# Substitutions in a minibinder against DinB

The target was DNA damage-inducible protein DinB. Its binding site combined a helical surface, rich in charged residues and histidines, with neighbouring strands and loops.

Target sequence: MYRSINDFLADWKYESEGTAKVFSVVTSETSKEKIHENVRSLQRLAWHLTQTITEMGTRAGLLEQDTLEHEPAPESIDALIEVYNNYSTLLSRAVHLKWTDSSLSEKVPMYGEAWEKGKILRVLASHQSHHRGQMTVIMRMLGLPVPGIYGPSKEEWVEMGMPAMD

Starting binder, 87 residues: GLAEIEAKLAELEELLVELEEAAEEGDEKEEKALIDELFDIIVEVQELIEEEDDGDEEKLAEYEEEAEEIRMEVIMIAPDHLQFFNN

Predicted starting complex, target first:
């Protein structure tokens, strides 16, 4: 749970840049591929991550309107990344301008529960990481390289002249 | 008290019917308004249950379970407005 706006803003920058890096590896040939009927495609997951920024941001009172509700995913991954970067920036700016460290213990109704603002920010960041993890597994199954997020990826170890590790 | 909790749970059930009808008709504005109202009342029920800390524990547990079931029904009826739950 966040108790410092600046701690969230630093984490969000790191996490959202990592997420955009994962999105950038997706190709037009793989973006809509479904590896299983019950597994969302990379495009669907990337758009889901983008839409939840505006959904949670609006329900928390940070954004005025959920502008991405019911909007289809952009046709290209490059356009999707631009939308993602725009709304991740708008979210961080809204938090910076509207919330303070002292307000993070204030409760807001979220999804039929009362969440502290610091919890809303933690859940948003965790939800991003959760679905990003789903994407990296799908990427490996489709033969795409996976970029390192919290350290080198298998591909990056090999580039460094090391054996590929699990 | 308990009577107030029961009255709010009954109100939630009526609003669920309205939400189902709005969803079938594709009335997105009504859907959003009903979701917000349902969620607000669910929070009120949870607060009332907490205030009854010296009451009938079994009965209060039943109310809490009922409120959670209604909350899950809202999520299932209107998934397009609540994509956060699409795991």

The binder met this site with its second and third helices and a C-terminal loop. Its K32 and D36 formed salt bridges with target E69 and R59, while its F39, I42, V43 and R71 covered the target stretch from Y111 to E113. All structures and binding effects here were computed, and none was tested by experiment.

Each mutant was made from and compared with the working design, meaning the best design up to that point.

## R71Q/D80S/F85Y

Binder R71 hydrogen-bonded to the backbone of target Y111 and lay against G112 and E113. Binder D80 grazed target E69 and H70, and F85 rested on target Y111.

The mutant was less likely to bind, by the model, and was dropped. It could not be placed reliably on the target. Losing the arginine's reach may have mattered, but the three effects could not be separated.

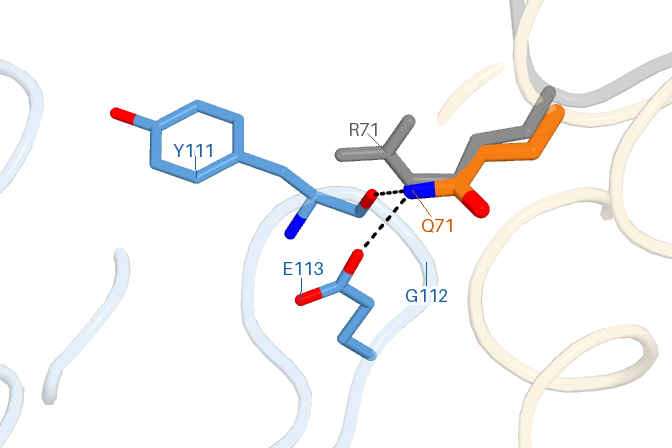
R71Q beside target Y111, G112 and E113, with the old side chain gray, the new one orange and target residues blue. These views use one predicted model apiece and draw its polar contacts as dashes; a bond that most other predictions lack is treated as absent in the text.

## F85L

Binder F85, in the terminal loop, leaned on target Y111. With leucine there, the score was about level, and the starting design stayed. L85 still met Y111, and binder E28 gained a hydrogen bond to target H70. A nonpolar side chain without a ring apparently sufficed.

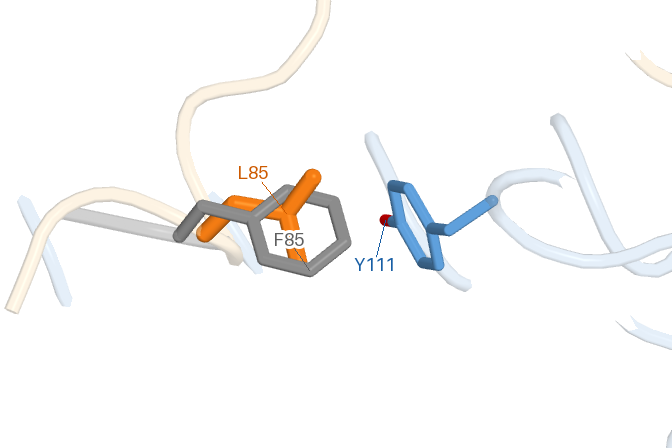
F85L beside target Y111.

## I42L/H81F/N86Q

Binder I42, in helix 2, touched target G112. In the loop, H81 hydrogen-bonded to target E69, and the N86 backbone bonded to target R40 and H48.

The modelled interface improved, and this mutant became the working design. L42 and Q86 kept their predecessors' contacts. F81 gave up the hydrogen bond and settled against target H70, from which binder E28 withdrew. No single substitution could be credited.

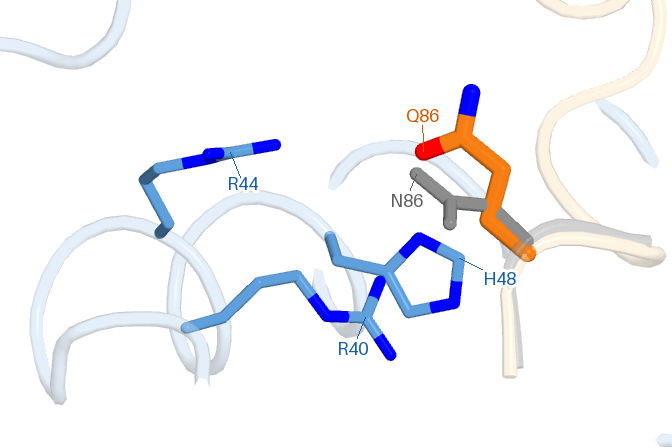
N86Q with target R40, R44 and H48.

## F81H

Binder F81, which lay against target H70, reverted to histidine. Predicted binding was essentially unchanged, so F81 remained.

H81 only brushed the target, while binder Q83 traded its hydrogen bond to target Q51 for packing. The tie suggested that the preceding gain owed more to I42L, N86Q or both than to H81F.

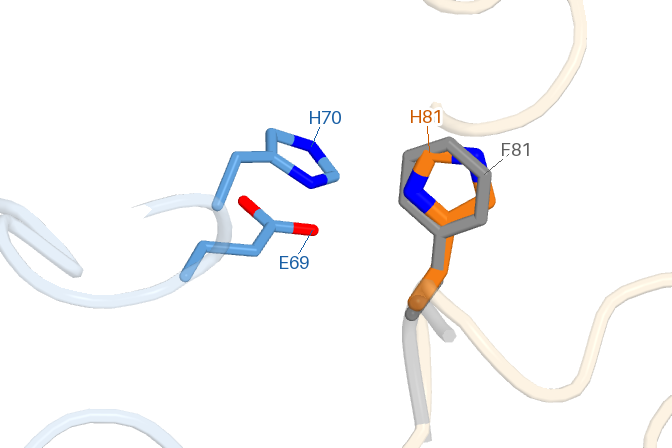
F81H with target E69 and H70.

## K32R/V43H/F84A

Binder K32 paired with target E69, and V43 touched target G112 and E113. Binder F84 sat among target M56, Y111, W115, V123 and H127, its backbone bonded to E55 and H127.

The mutant was inferior by the score and was set aside. R32 kept the salt bridge, and H43 shifted to target P109 and A114. A84 retained only Y111 and the backbone bond to E55. Emptying a largely hydrophobic pocket was a plausible cause, though it was not isolated.

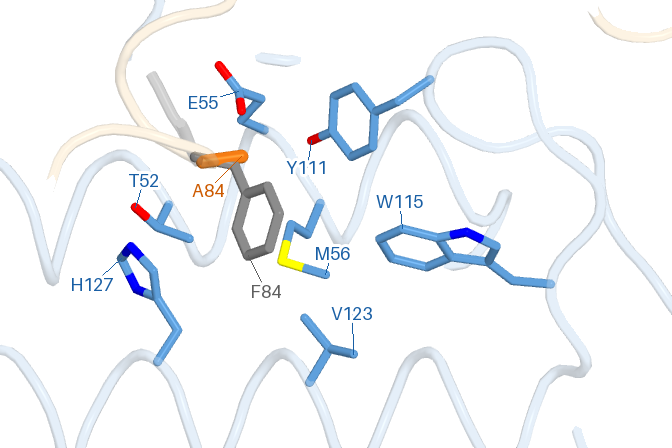
F84A among target M56, Y111, W115, V123 and H127.

## E28D

Binder E28, in helix 2, hardly reached target H70. Shortening it to aspartate left the modelled interface about as good, and the substitution was not kept. D28 was equally peripheral, so the length of this acidic side chain seemed unimportant.

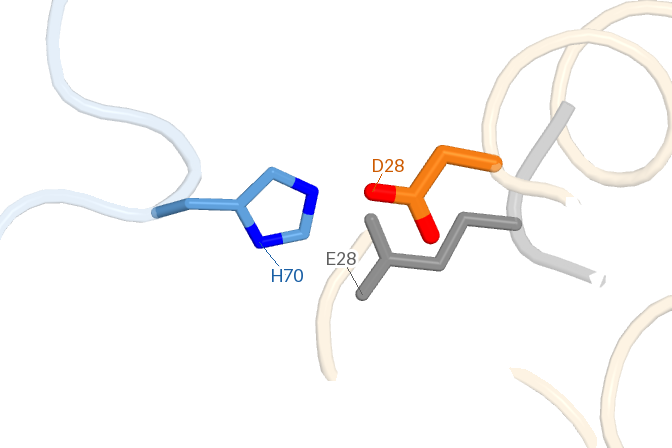
E28D near target H70.

## D36N/V43M/N87I

Binder D36 formed a salt bridge with target R59, V43 lay on target G112 and E113, and the N87 backbone bonded to target R40.

The modelled interface deteriorated, and the working design stood. Neutral N36 scarcely met R59, M43 moved off G112 towards target P109 and A114, and I87 preserved the backbone bond. The lost charge pair or the added bulk at 43 could have been responsible.

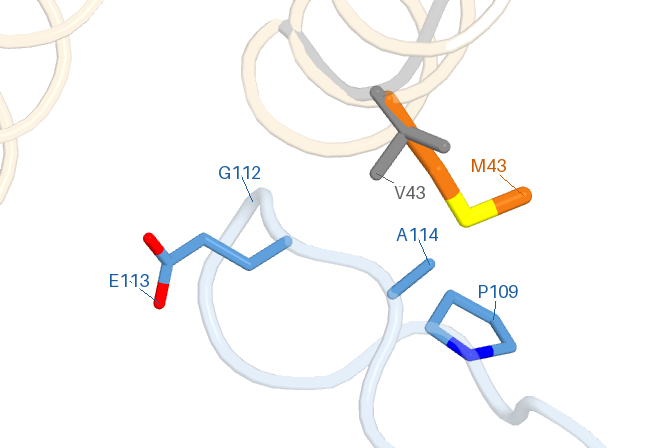
V43M with target P109, G112, E113 and A114.

## F84Y

Binder F84 filled the pocket between target M56, Y111, W115, V123 and H127. The tyrosine mutant was about as likely to bind, by the model, and was not adopted.

Y84 packed against all of these except M56, although its backbone bond to H127 was lost. The pocket appeared to accept either aromatic ring, with no net benefit from the hydroxyl.

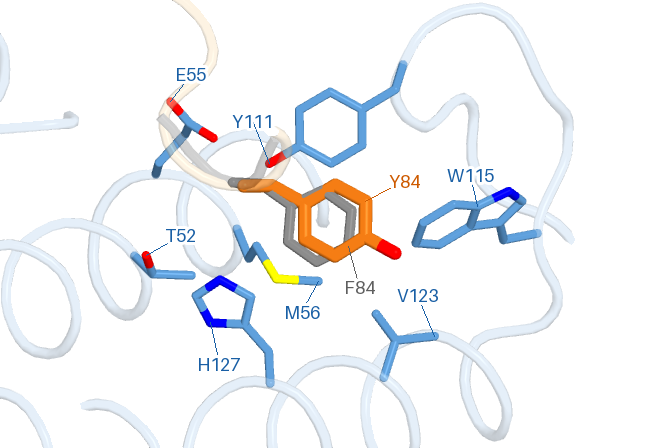
F84Y among target M56, Y111, W115, V123 and H127.

## F81N/L82F/Q83A

Binder F81 and L82 touched target H70 and Y111, respectively. Binder Q83 hydrogen-bonded to target Q51 and, through its backbone, to E55.

The score hardly moved, and the working design was retained. The N81 backbone bonded to target R59, F82 lay against R59 and Y111, and the A83 backbone bonded to target H48 and E55. However, binder D36 lost its salt bridge to R59, and N87 its bond to target R40. Gains and losses may have cancelled.

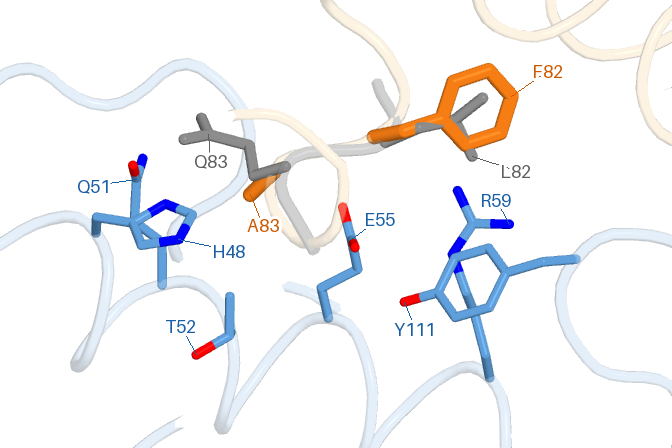
Q83A and L82F with target H48, Q51, E55, R59 and Y111.

## E28D/K32L/L82Q

Binder E28 skimmed target H70, K32 paired with target E69, and L82 rested against target Y111.

By the model, this mutant was far less likely to bind, and it was discarded. No dependable bound arrangement emerged. Since E28D alone had been neutral, suspicion fell on removing the positive charge at 32, putting a polar amide against the target's tyrosine ring, or both.

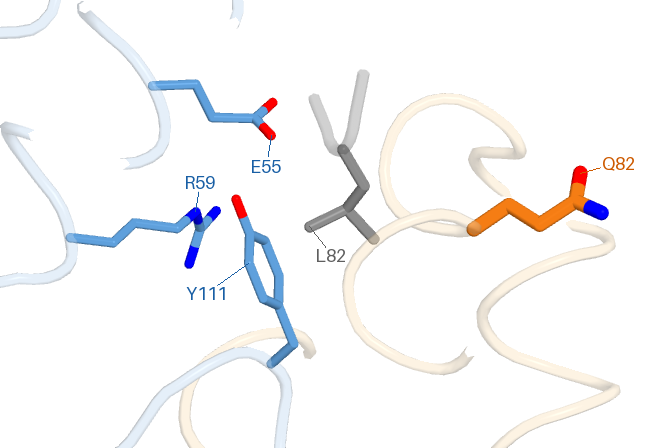
L82Q, overlaid on the earlier design's pose, with target E55, R59 and Y111.

## Q83L

In the binder's loop, Q83 hydrogen-bonded to target Q51 through its side chain and to E55 through its backbone. With leucine, the modelled interface improved greatly, and the mutant became the working design.

L83 kept the backbone bond and packed against Q51 and E55. Although polar at their tips, both target residues have methylene groups that leucine can cover. That packing probably outweighed a hydrogen bond for which water could compete.

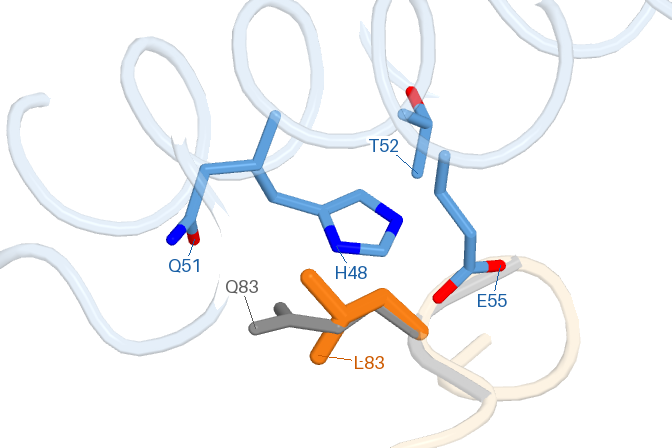
Q83L with target H48, Q51, T52 and E55.

## K32R/L83W/F84N

Binder K32 bridged to target E69, L83 covered target Q51 and E55, and F84 occupied the hydrophobic pocket.

Far inferior by the score, the mutant was rejected. Its position on the target was too uncertain to assign contacts. Small, polar asparagine probably suited the pocket poorly, and tryptophan may have crowded the loop. Both mutants lacking a ring at 84 also carried K32R, so a cost from arginine could not be excluded.

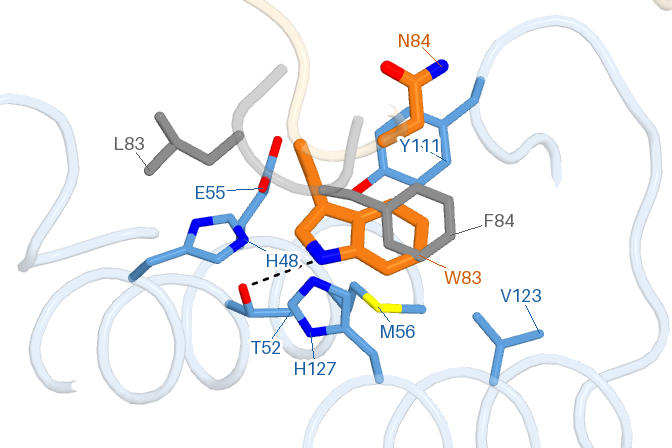
L83W and F84N with target H48, E55, M56, Y111, V123 and H127.

## E28L

Binder E28 made only glancing contact with target H70. The leucine mutant was more likely to bind, by the model, and was carried forward as the working design.

L28 itself remained marginal, but binder F81 gained packing against target E69, and the L82 backbone bonded to target E55. Removing a negative charge near E69 might have helped, consistent with aspartate changing nothing. The direct contacts of L28 did not explain the gain.

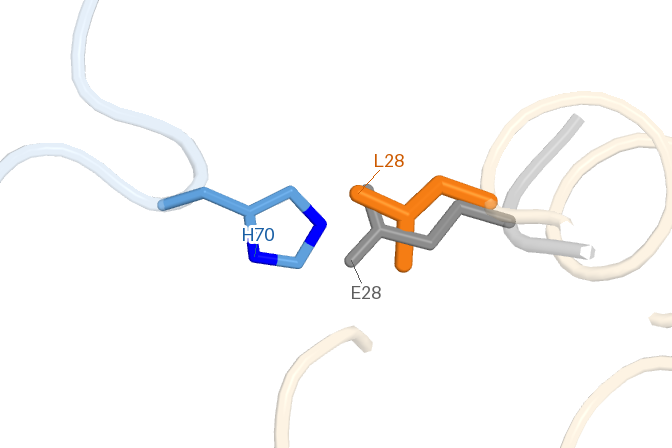
E28L near target H70.

## L82F

Binder L82 touched target Y111 and bonded through its backbone to E55. Phenylalanine made the modelled interface deteriorate, so leucine stayed.

F82 reached target R59 as well as Y111 but lost the E55 bond. Despite new contacts at binder L28 and F81, D36 lost its salt bridge to R59, and L42 left target G112. That bridge had also broken in F81N/L82F/Q83A, suggesting that the larger ring disturbed R59, at a cost the accompanying substitutions may have offset.

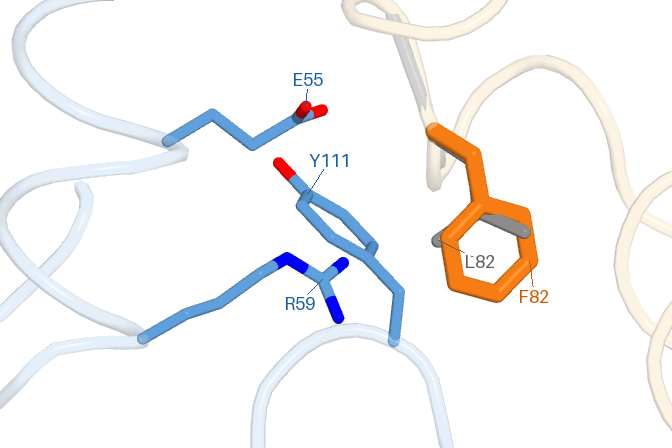
L82F with target E55, R59 and Y111.

## K29D/D56Q/F85Y

Binder K29, in helix 2, and D56, in a loop, had no persistent target contacts, whereas F85 lay on target Y111.

The mutant proved inferior by the score and was not kept. D29 and Q56 stayed out of contact and Y85 still met Y111, but binder L82 lost its backbone bond to target E55. Either the added hydroxyl or the redistributed charge could have contributed.

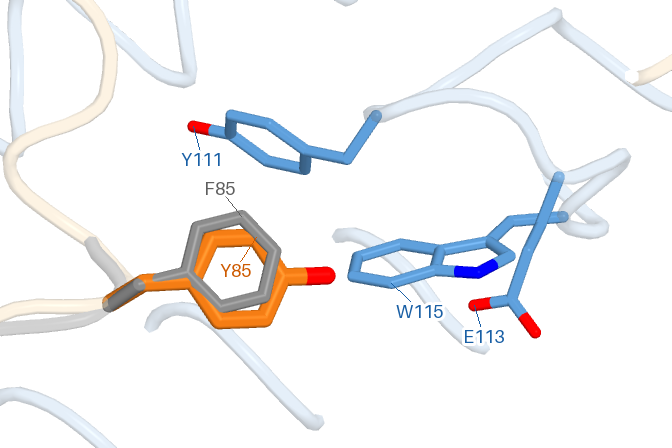
F85Y with target Y111, E113 and W115.

## F81Y

Binder F81 lay across target E69 and H70. With tyrosine, the design was less likely to bind, by the model, and phenylalanine was retained.

Y81 touched the same residues, so the contacts offered no explanation. Smaller polar residues had been tolerated here in earlier backgrounds, which hinted at a poorly placed hydroxyl more than a general penalty on polarity.

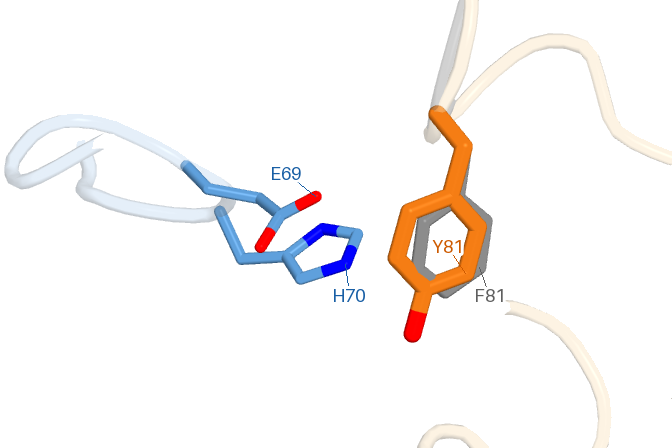
F81Y with target E69 and H70.

## L38M

Binder L38, in helix 2, had no lasting contact with the target. Methionine made no appreciable difference to the score and was not adopted. M38 also stayed clear of the target. Binder L82 lost its backbone bond to target E55, suggesting that this bond alone was not decisive.

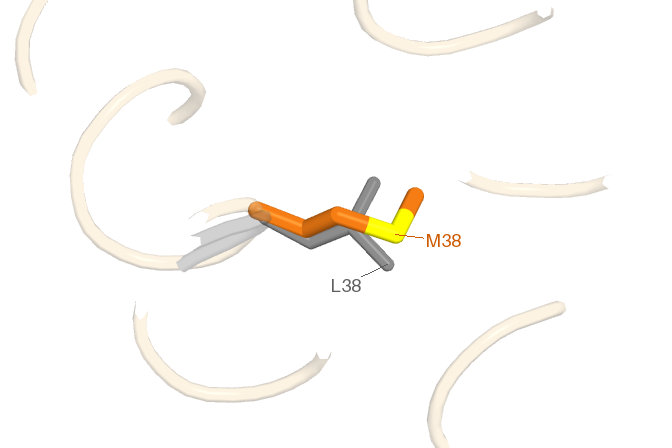
L38M, with no target residue near enough to be drawn.

## The final design and the target's preferences

The best design carried E28L/I42L/H81F/Q83L/N86Q. It was far superior to the start by the score, and its interface was predicted with confidence.

Final sequence: GLAEIEAKLAELEELLVELEEAAEEGDLKEEKALIDELFDILVEVQELIEEEDDGDEEKLAEYEEEAEEIRMEVIMIAPDFLLFFQN

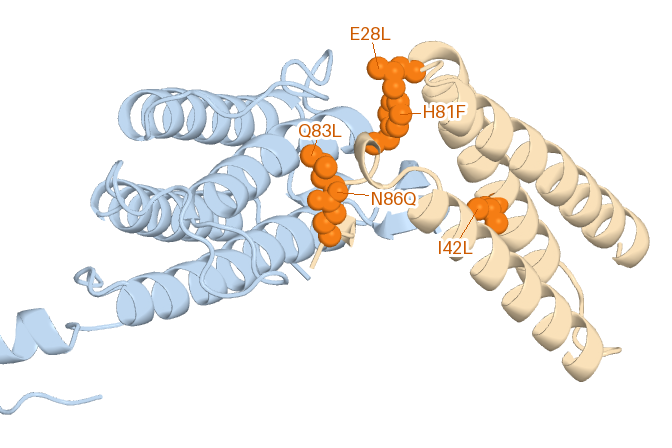
The final complex, with the target pale blue, the binder pale orange and side chains that differ from the start as orange spheres.

The predictions favored a hydrophobic terminal loop whose backbone bonded to target E55, R40 and H131. Within that loop, they favored leucine at 83 against target Q51 and an aromatic ring at 84 in the pocket around target W115 and V123. Target Y111 was well served by leucine at binder position 82 and phenylalanine or leucine at 85.

On the binder's helices, the favored design kept K32 and D36 opposite target E69 and R59, nonpolar F39, L42 and V43 over target G112, and R71 bonded to target Y111 and E113. Leucine was preferred to an acid at 28.

The predictions argued directly against tyrosine at 81 and phenylalanine at 82. With less certainty, because these changes came in combinations, they also disfavored small residues at 84, larger ones at 43, tyrosine at 85, and removing the charges at 32, 36 or 71.